# Side-chain swaps in an antibody Fv against a Centromere protein J C-terminal domain-containing protein

The target is a Centromere protein J C-terminal domain-containing protein, or possibly one domain of it: MPWPTINVNVDPVALITLIQTLGATVNVDSSTTLPDGSVIDADRTLIKRPDGIIQYEDGRVEYPDGRIIWPDNTVEYPDGRIVWEDGTEQMPDGSIKHPDGLAYDAEGNLVSE

The starting Fv, with each chain numbered sequentially, is: VH: QVQLQQSGPGLVKPSGTLSLTCAVSGASVNDYAVKSWVRQSPGRGLEWIGGIYQGGNTNYSPSLKSRVTMSVDQPKNQFSLHLTSVTAADTAVYYCARSRPGLMYWGQGTLVTVSS VL: DIQLTQSPSSLSVSVGDRVTITCRASQAISSRLAWYQQKPGKAPKLLLYAASILQSGVPSRFSGSGSGTDFTLTISSLQPEDFATYYCQHYLQKYFFGGGTKVEIK

A model of the two together, with the target as the first chain:
């Protein structure tokens, strides 16, 4: 599910201006709370939304169920499985399973289809 | 905010063992990121030495496989490289790195010289 | 294992030049290719991943293209800070690098 993203890569002056213009609150830990309840961390590397979604500076989006979706549509699952946009899976041990049935063990050997 | 801090001796005698450690902060060493070592001989290209996946499975470069061991120290939140039977050809800058999902975050590098 | 062949091995260029570096994989890797920039004495810096996606903070004069086996890094107008060595790297299971391309002052 594509989510609207806020560009957290703004310079500090632009962030201060946004705070003054949009009614955001700078917290004692130097994080910033936006009017919609989203929180920009003190280092300005991520935005945590009220629904639990976290948007990172590098464009990845973390969901409350633990999935992380990258800008290239690669999905990291909480069990360590990675699913690439073409359906290729990388397991936590490093083994690979392609959508056409080809599989490679953790050491790169073809093991089955 | 993940940071990698390398440590280990910068001088190793020929036929000895090169040992380096990488301390991880801001993430667990036992997460799903691949813990890698990369080296670069003076004036040369980058060479991936190998990596450790979650659960301890290792994957090494074929050219180094017989001499390399990597390990994780979970209580100290560190991972390590051991390269045995070193020669002058193993003189290089060694980098630890952490990859997710293949995008590397690098330590600062350690020059290791193999010399008598 | 999938090997990467990078060309040219070096370039002598002037500020303002368009620079093109190629990377060829021995087997198809879809778009699982990254480009790194390395300056002397420093760790490599990620420029692009997934063949064409620009890492945050990287200038837009850098671009990448390709899919499968043939990949290209382009610098549209070289700046003084772009003199460096560039590496391609695939990240399909193992993380092998290309041989590098040194971009130096003419």
């Amino acid at each position: 599910m594509p989510w609207p993203t806020i560009n957290v890569n703004v310079d500090p002056v632009a962030l201060i201006t946004l705070i003054q213009t949009l009614g955001a609150t700078v917290n004692v830990d130097s994080s910033t709370t936006l009017p919609d309840g989203s929180v920009i961390d003190a280092d300005r590397t991520l935005i945590k939304r009220p629904d639990g979604i976290i948007q990172y500076e590098d464009g990845r989006v973390e969901y409350p169920d633990g999935r992380i979706i990258w800008p290239d549509n690669t999905v990291e699952y909480p069990d360590g499985r990675i699913v690439w946009e073409d359906g290729t899976e990388q397991m936590p041990d490093g083994s690979i399973k392609h959508p056409d049935g080809l599989a490679y063990d953790a050491e790169g050997n073809l093991v089955s289809e | 905010q993940v940071q990698l801090q390398q440590s280990g001796p910068g001088l190793v005698k020929p036929s000895g063992t090169l040992s380096l450690t990488c301390a991880v902060s801001g993430a667990s060493v036992n997460d799903y990121a691949v813990k890698s070592w990369v080296r670069q001989s003076p004036g040369r290209g980058l060479e991936w030495i190998g990596g450790i996946y979650q659960g301890g499975n290792t994957n090494y470069s074929p050219s180094l496989k017989s001499r390399v061991t990597m390990s994780v120290d979970q209580p100290k939140n560190q991972f390590s490289l051991h390269l045995t039977s070193v020669t002058a050809a193993d003189t290089a800058v060694y980098y630890c790195a952490r990859s997710r999902p293949g995008l590397m975050y690098w330590g600062q590098g350690t020059l290791v010289t193999v010399s008598s | 294992d999938i090997q990467l062949t990078q060309s040219p091995s070096s370039l002598s260029v002037s500020v303002g030049d368009r620079v093109t570096i190629t990377c060829r994989a021995s087997q198809a890797i879809s778009s699982r290719l990254a480009w790194y920039q390395q300056k002397p004495g420093k760790a490599p810096k990620l420029l692009l991943y997934a063949a064409s996606i620009l890492q945050s903070g990287v200038p837009s004069r850098f671009s990448g293209s390709g899919s499968g086996t043939d990949f290209t890094l382009t610098i549209s107008s070289l700046q003084p800070e772009d003199f460096a060595t560039y590496y391609c790297q695939h990240y399909l299971q193992k993380y092998f690098f290309g041989g590098g391309t040194k971009v130096e002052i003419k």

Nothing here is measured, and all structures and effects on binding are computed predictions.

## Light-chain CDR3 and heavy-chain CDR2

The first variant carries light-chain L92K, replacing a leucine that rests against target I96. Predicted affinity is greatly diminished relative to the starting design, which remains the parent, the best design so far. The variant cannot be placed reliably on the target, so its contacts are unknown. A likely cause is the cost of bringing a charge against a hydrophobic side chain.

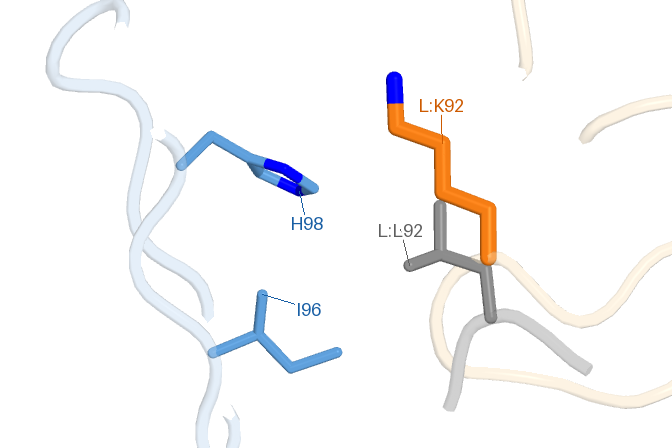
Light-chain L92K is shown near target I96 and H98, with the old side chain gray, the new one orange and target residues blue. Throughout, dashed lines are the polar contacts of just the one model drawn; only those that persist from model to model count as bonds in the text.

Heavy-chain N57L replaces an asparagine that touches target D93. Modelled binding drops, and the swap is set aside. Again no dependable complex emerges, but leucine, whose side chain cannot hydrogen-bond, may be a poor neighbour for this acidic loop residue.

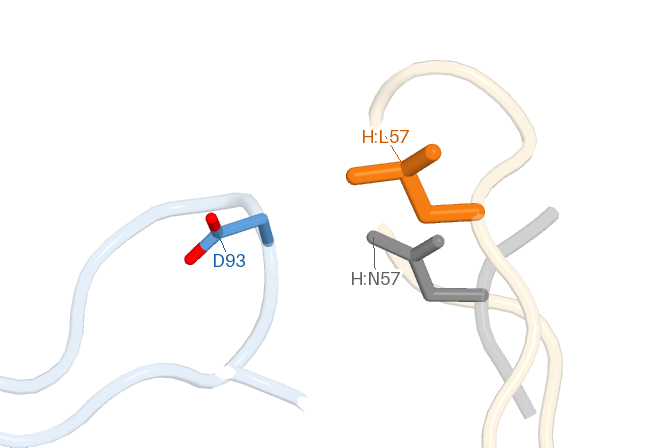
Heavy-chain N57L is shown beside target D93.

## The loops around target W70 and D72

Heavy-chain P101S removes a CDR3 proline that lies against target W70, T74, I82 and W84. The prediction is an improvement on the parent, and the swap is carried forward. Of those partners, serine keeps only W70, so its contacts do not explain the gain. Release from proline's backbone constraint may let the loop settle more favorably.

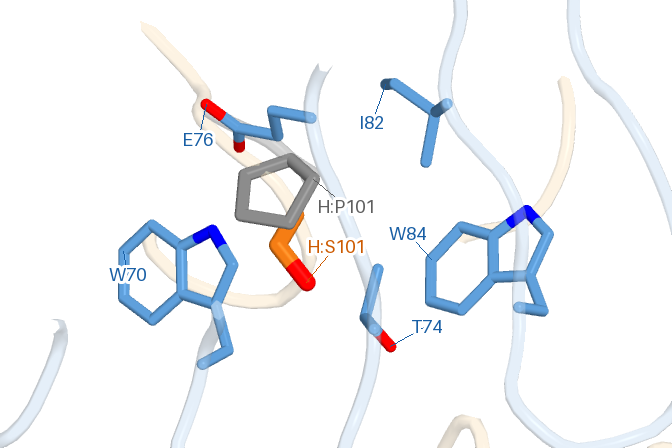
Heavy-chain P101S is shown among target W70, T74, E76, I82 and W84.

Light-chain I53H changes a CDR2 isoleucine in contact with target P71 and D72. Binding after this swap is predicted to be weaker, and the parent stands. Histidine reaches D72 but not P71, and heavy-chain N57 loses a contact with target A106. The nonpolar contact with the proline ring is plausibly worth keeping.

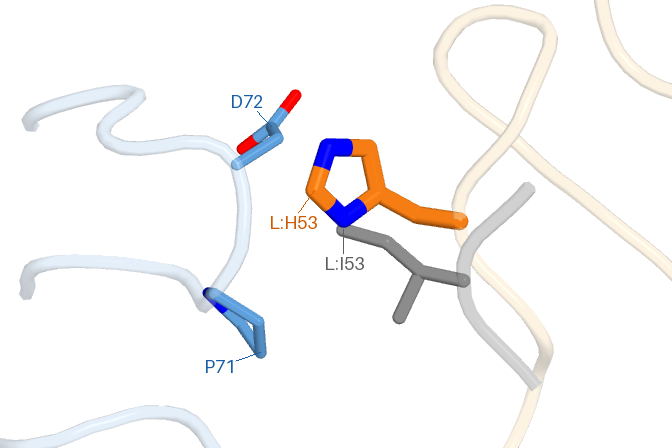
Light-chain I53H is shown with target P71 and D72.

Heavy-chain G102R adds a long, basic side chain where glycine makes no consistent contact. Computed affinity improves, and this variant becomes the parent. The arginine lies along target W70 and T74, hydrogen-bonds to T74 and forms a salt bridge with D72. Heavy-chain R100 trades its salt bridge with target E76 for packing there and a hydrogen bond to the Y77 backbone, and it no longer sits near the like charge of target R60. Heavy-chain Y32 gains target P92, while heavy-chain S101 loses W70. Arginine probably suits this mixed aromatic and acidic surface, although the surrounding rearrangement may also contribute.

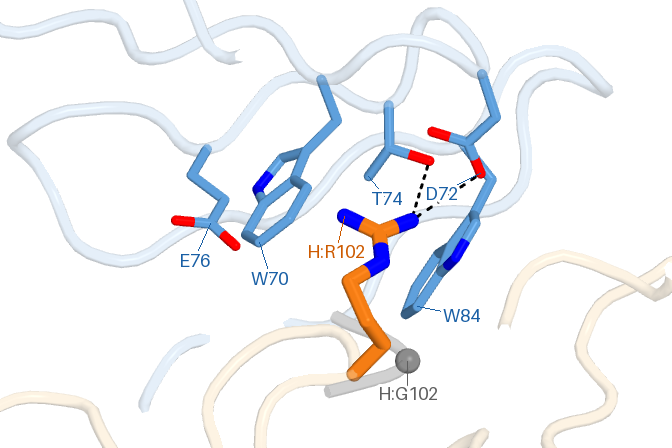
Heavy-chain G102R is shown with target W70, D72, T74, E76 and W84.

## Heavy-chain CDR2 and CDR3

The next variant combines heavy-chain N57S and L103P. In the parent, the asparagine hydrogen-bonds to the backbone of target D93 and touches A106, while the leucine meets target W70. Modelled binding rises, and both swaps are kept. Serine preserves the D93 bond without reaching A106, and proline has no lasting target contact. Heavy-chain R100 regains its E76 salt bridge, and heavy-chain S101 gains a hydrogen bond to W70. Heavy-chain N59 and light-chain Y49 and S56 lose contacts with target A106, W70 and E57, respectively. Proline may shape CDR3 to its neighbours' advantage, but neither swap can be credited alone.

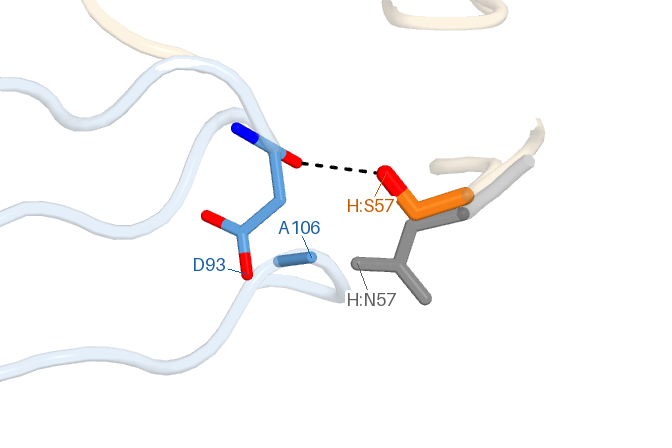
Heavy-chain N57S is shown with target D93 and A106.

Heavy-chain R100N shortens a residue that leans on target E76 and I82, pairs with the E76 charge and hydrogen-bonds to the Y77 backbone. This is a predicted regression from the parent and is not kept. Asparagine only grazes E76 and I82, although heavy-chain N59 recovers its bond to the target A106 backbone. The loss probably reflects arginine's missing reach and charge.

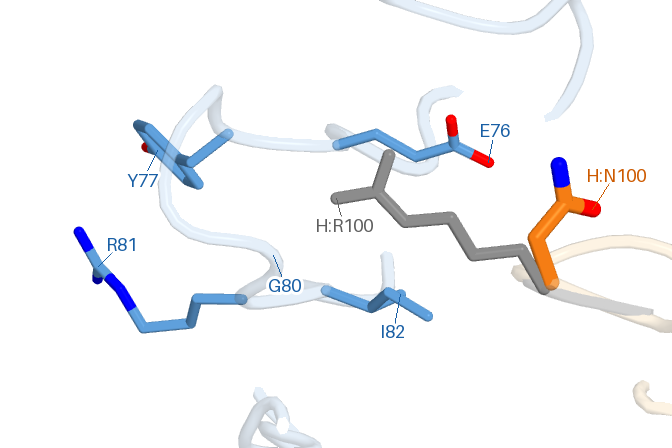
Heavy-chain R100N is shown with target E76, Y77, G80, R81 and I82.

Heavy-chain S101I replaces a serine that now hydrogen-bonds to target W70 and E76 and touches E76 and I82. Expected binding after the swap is about the same, so serine stays. Isoleucine gives up those bonds but covers target W70, T74, E76, I82 and W84. Among other shifts, heavy-chain R100 moves its hydrogen bond from the backbone of target Y77 to that of G80. Broader packing apparently offsets the lost polar contacts, which suggests that the original proline's drawback is its backbone rather than its nonpolar character.

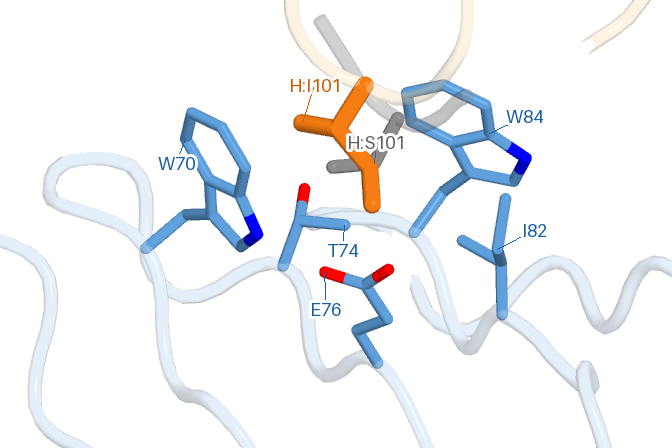
Heavy-chain S101I is shown among target W70, T74, E76, I82 and W84.

Heavy-chain N59M alters a residue that touches only target E107. Predicted affinity is essentially retained, and the parent is unchanged. Methionine extends across target A106, E107 and G108, while the heavy-chain S101 backbone loses its bond to E76. Wider contact with this target loop seems to offer little net benefit.

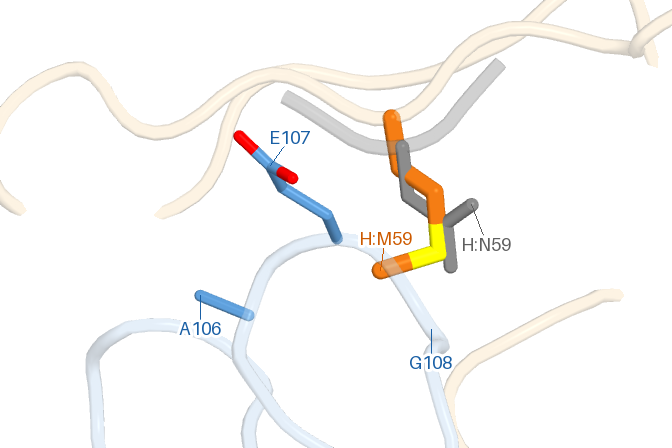
Heavy-chain N59M is shown beside target A106, E107 and G108.

Heavy-chain Y53H exchanges the ring that sits against target D93 and G94. Modelled binding holds roughly steady, and tyrosine remains. Histidine meets the same residues, suggesting that either flat ring can cover this spot.

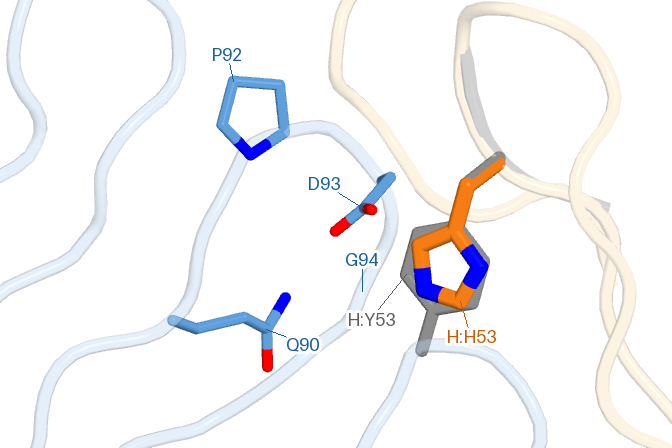
Heavy-chain Y53H is shown with target Q90, P92, D93 and G94.

Heavy-chain S101I then returns alongside heavy-chain V29I. The serine hydrogen-bonds to target W70 and E76, whereas the CDR1 valine has no regular partner on the target. The pair brings no appreciable predicted change and is not adopted. Heavy-chain I29 also stays out of contact, and I101 covers the same surface as before. Heavy-chain S57 and R100 lose their bonds to the target backbone, while light-chain S30 and S31 gain contacts with target D86 and E85. Gains and losses again appear to balance.

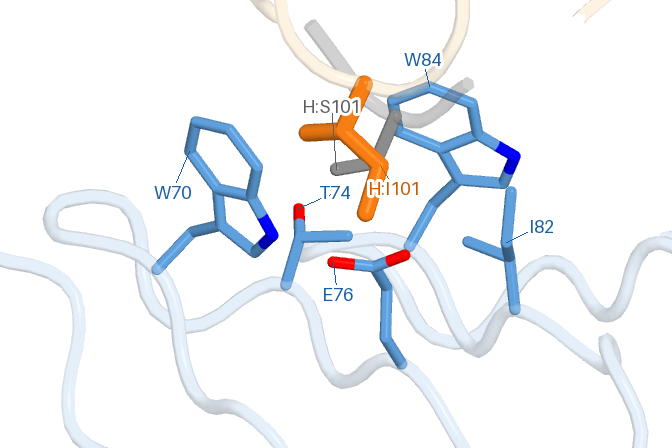
Heavy-chain S101I, from the paired variant, is shown with target W70, T74, E76, I82 and W84.

## Light-chain CDR1 and CDR2

Light-chain A50N and S56E together replace small residues that touch target D72 and D58, respectively. Binding is predicted to be much weaker, and both are discarded. The variant has no trustworthy placement from which to read contacts. Glutamate may repel D58 and asparagine may crowd D72, but their effects cannot be separated.

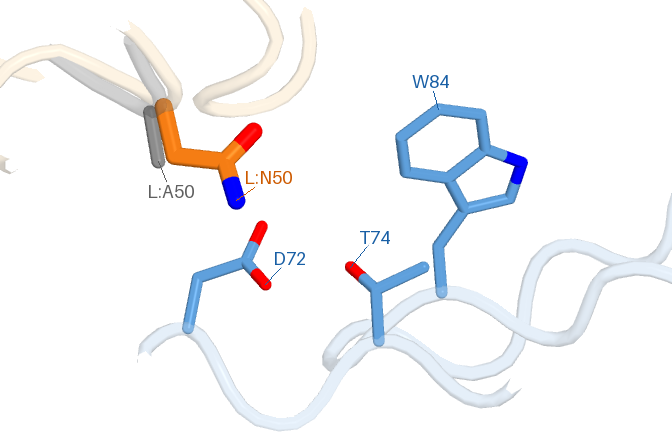
Light-chain A50N is shown near target D72, T74 and W84, with the variant superimposed on the parent's pose.

Another variant joins light-chain R32E and I53Y. The arginine lies against target W84 and forms a salt bridge with D86, and the isoleucine contacts target P71 and D72. Computed affinity is diminished, so the parent stays. Glutamate keeps the W84 contact but puts a negative charge near D86, which light-chain S30 now touches. Tyrosine retains both of isoleucine's partners and adds a hydrogen bond to the P71 backbone. Charge repulsion is a plausible cause, though this variant does not isolate it.

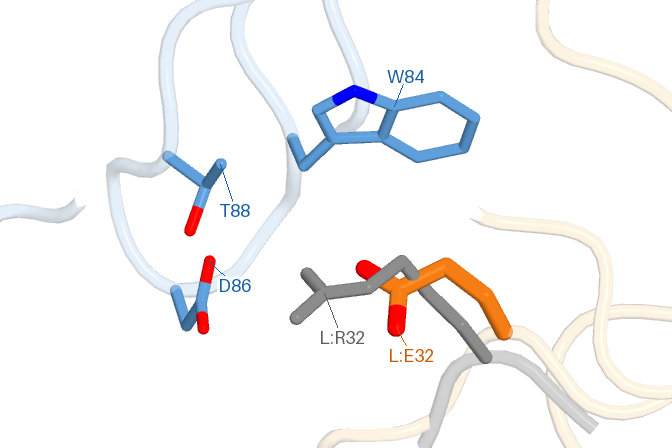
Light-chain R32E is shown with target W84, D86 and T88.

Heavy-chain R100L puts a hydrophobic residue in place of the arginine that engages target E76, Y77 and I82. Modelled binding falls, and arginine is kept. Leucine still contacts E76 and I82 but makes neither the salt bridge nor the Y77 bond. Hydrogen bonds from heavy-chain Y32 to the target D79 backbone and from the heavy-chain S101 backbone to E76 also disappear. Together with the asparagine variant, this suggests that neither packing nor neutral polarity can replace arginine here.

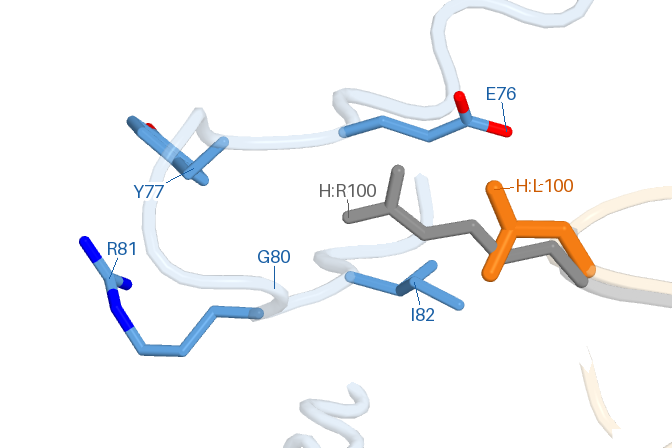
Heavy-chain R100L is shown with target E76, Y77, G80, R81 and I82.

Light-chain R32S, made alone, trims the side chain that spans target W84 and D86. The prediction is a large regression from the parent, and the swap is dropped. The bound arrangement is too uncertain to describe. Serine probably forfeits both the salt bridge and the W84 packing. The glutamate variant keeps that packing, which may explain its milder loss, although it also carries light-chain I53Y.

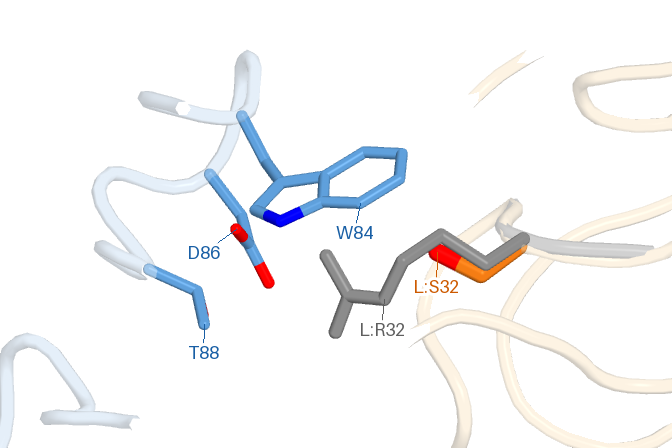
Light-chain R32S is shown near target W84, D86 and T88, with the variant superimposed on the parent's pose.

## The interface as a whole

The best design carries heavy-chain N57S, P101S, G102R and L103P with the original light chain. Its interface is modelled with confidence, and its predicted binding is far better than that of the starting Fv.

Its sequence is: VH: QVQLQQSGPGLVKPSGTLSLTCAVSGASVNDYAVKSWVRQSPGRGLEWIGGIYQGGSTNYSPSLKSRVTMSVDQPKNQFSLHLTSVTAADTAVYYCARSRSRPMYWGQGTLVTVSS VL: DIQLTQSPSSLSVSVGDRVTITCRASQAISSRLAWYQQKPGKAPKLLLYAASILQSGVPSRFSGSGSGTDFTLTISSLQPEDFATYYCQHYLQKYFFGGGTKVEIK

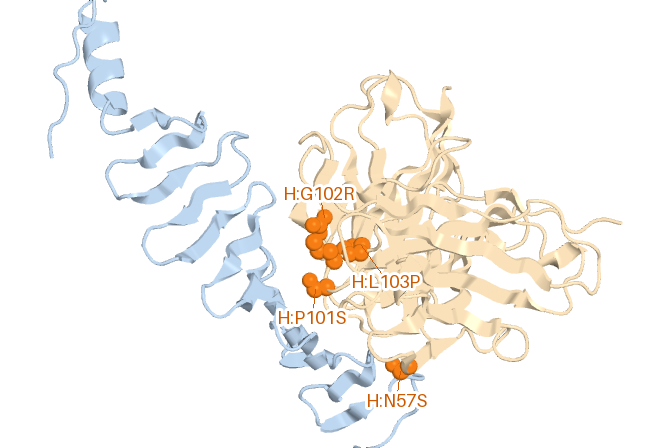
The final complex is shown with the target pale blue, the binder pale orange and the side chains that differ from the start as orange spheres.

The predictions favor long, basic side chains that meet the target's acidic residues while lying against nearby nonpolar ones. In the final design, heavy-chain R100 does this with target E76 and I82, and light-chain R32 with target D86 and W84. Heavy-chain R102 rests on target W70 and now pairs with D58 rather than D72.

Around these arginines, the predictions favor leucine at light-chain 92 against target I96, and isoleucine over histidine at light-chain 53 against target P71. Heavy-chain 101 does better with serine than proline and accepts isoleucine. A small polar residue appears to suit heavy-chain 57, though serine's gain is seen only together with proline at heavy-chain 103. Heavy-chain 53 tolerates histidine and heavy-chain 59 methionine, without benefit. The changes to avoid, on these predictions, are removing the arginine at heavy-chain 100 or light-chain 32, placing lysine at light-chain 92 or leucine at heavy-chain 57, and combining added bulk at light-chain 50 with a negative charge at light-chain 56.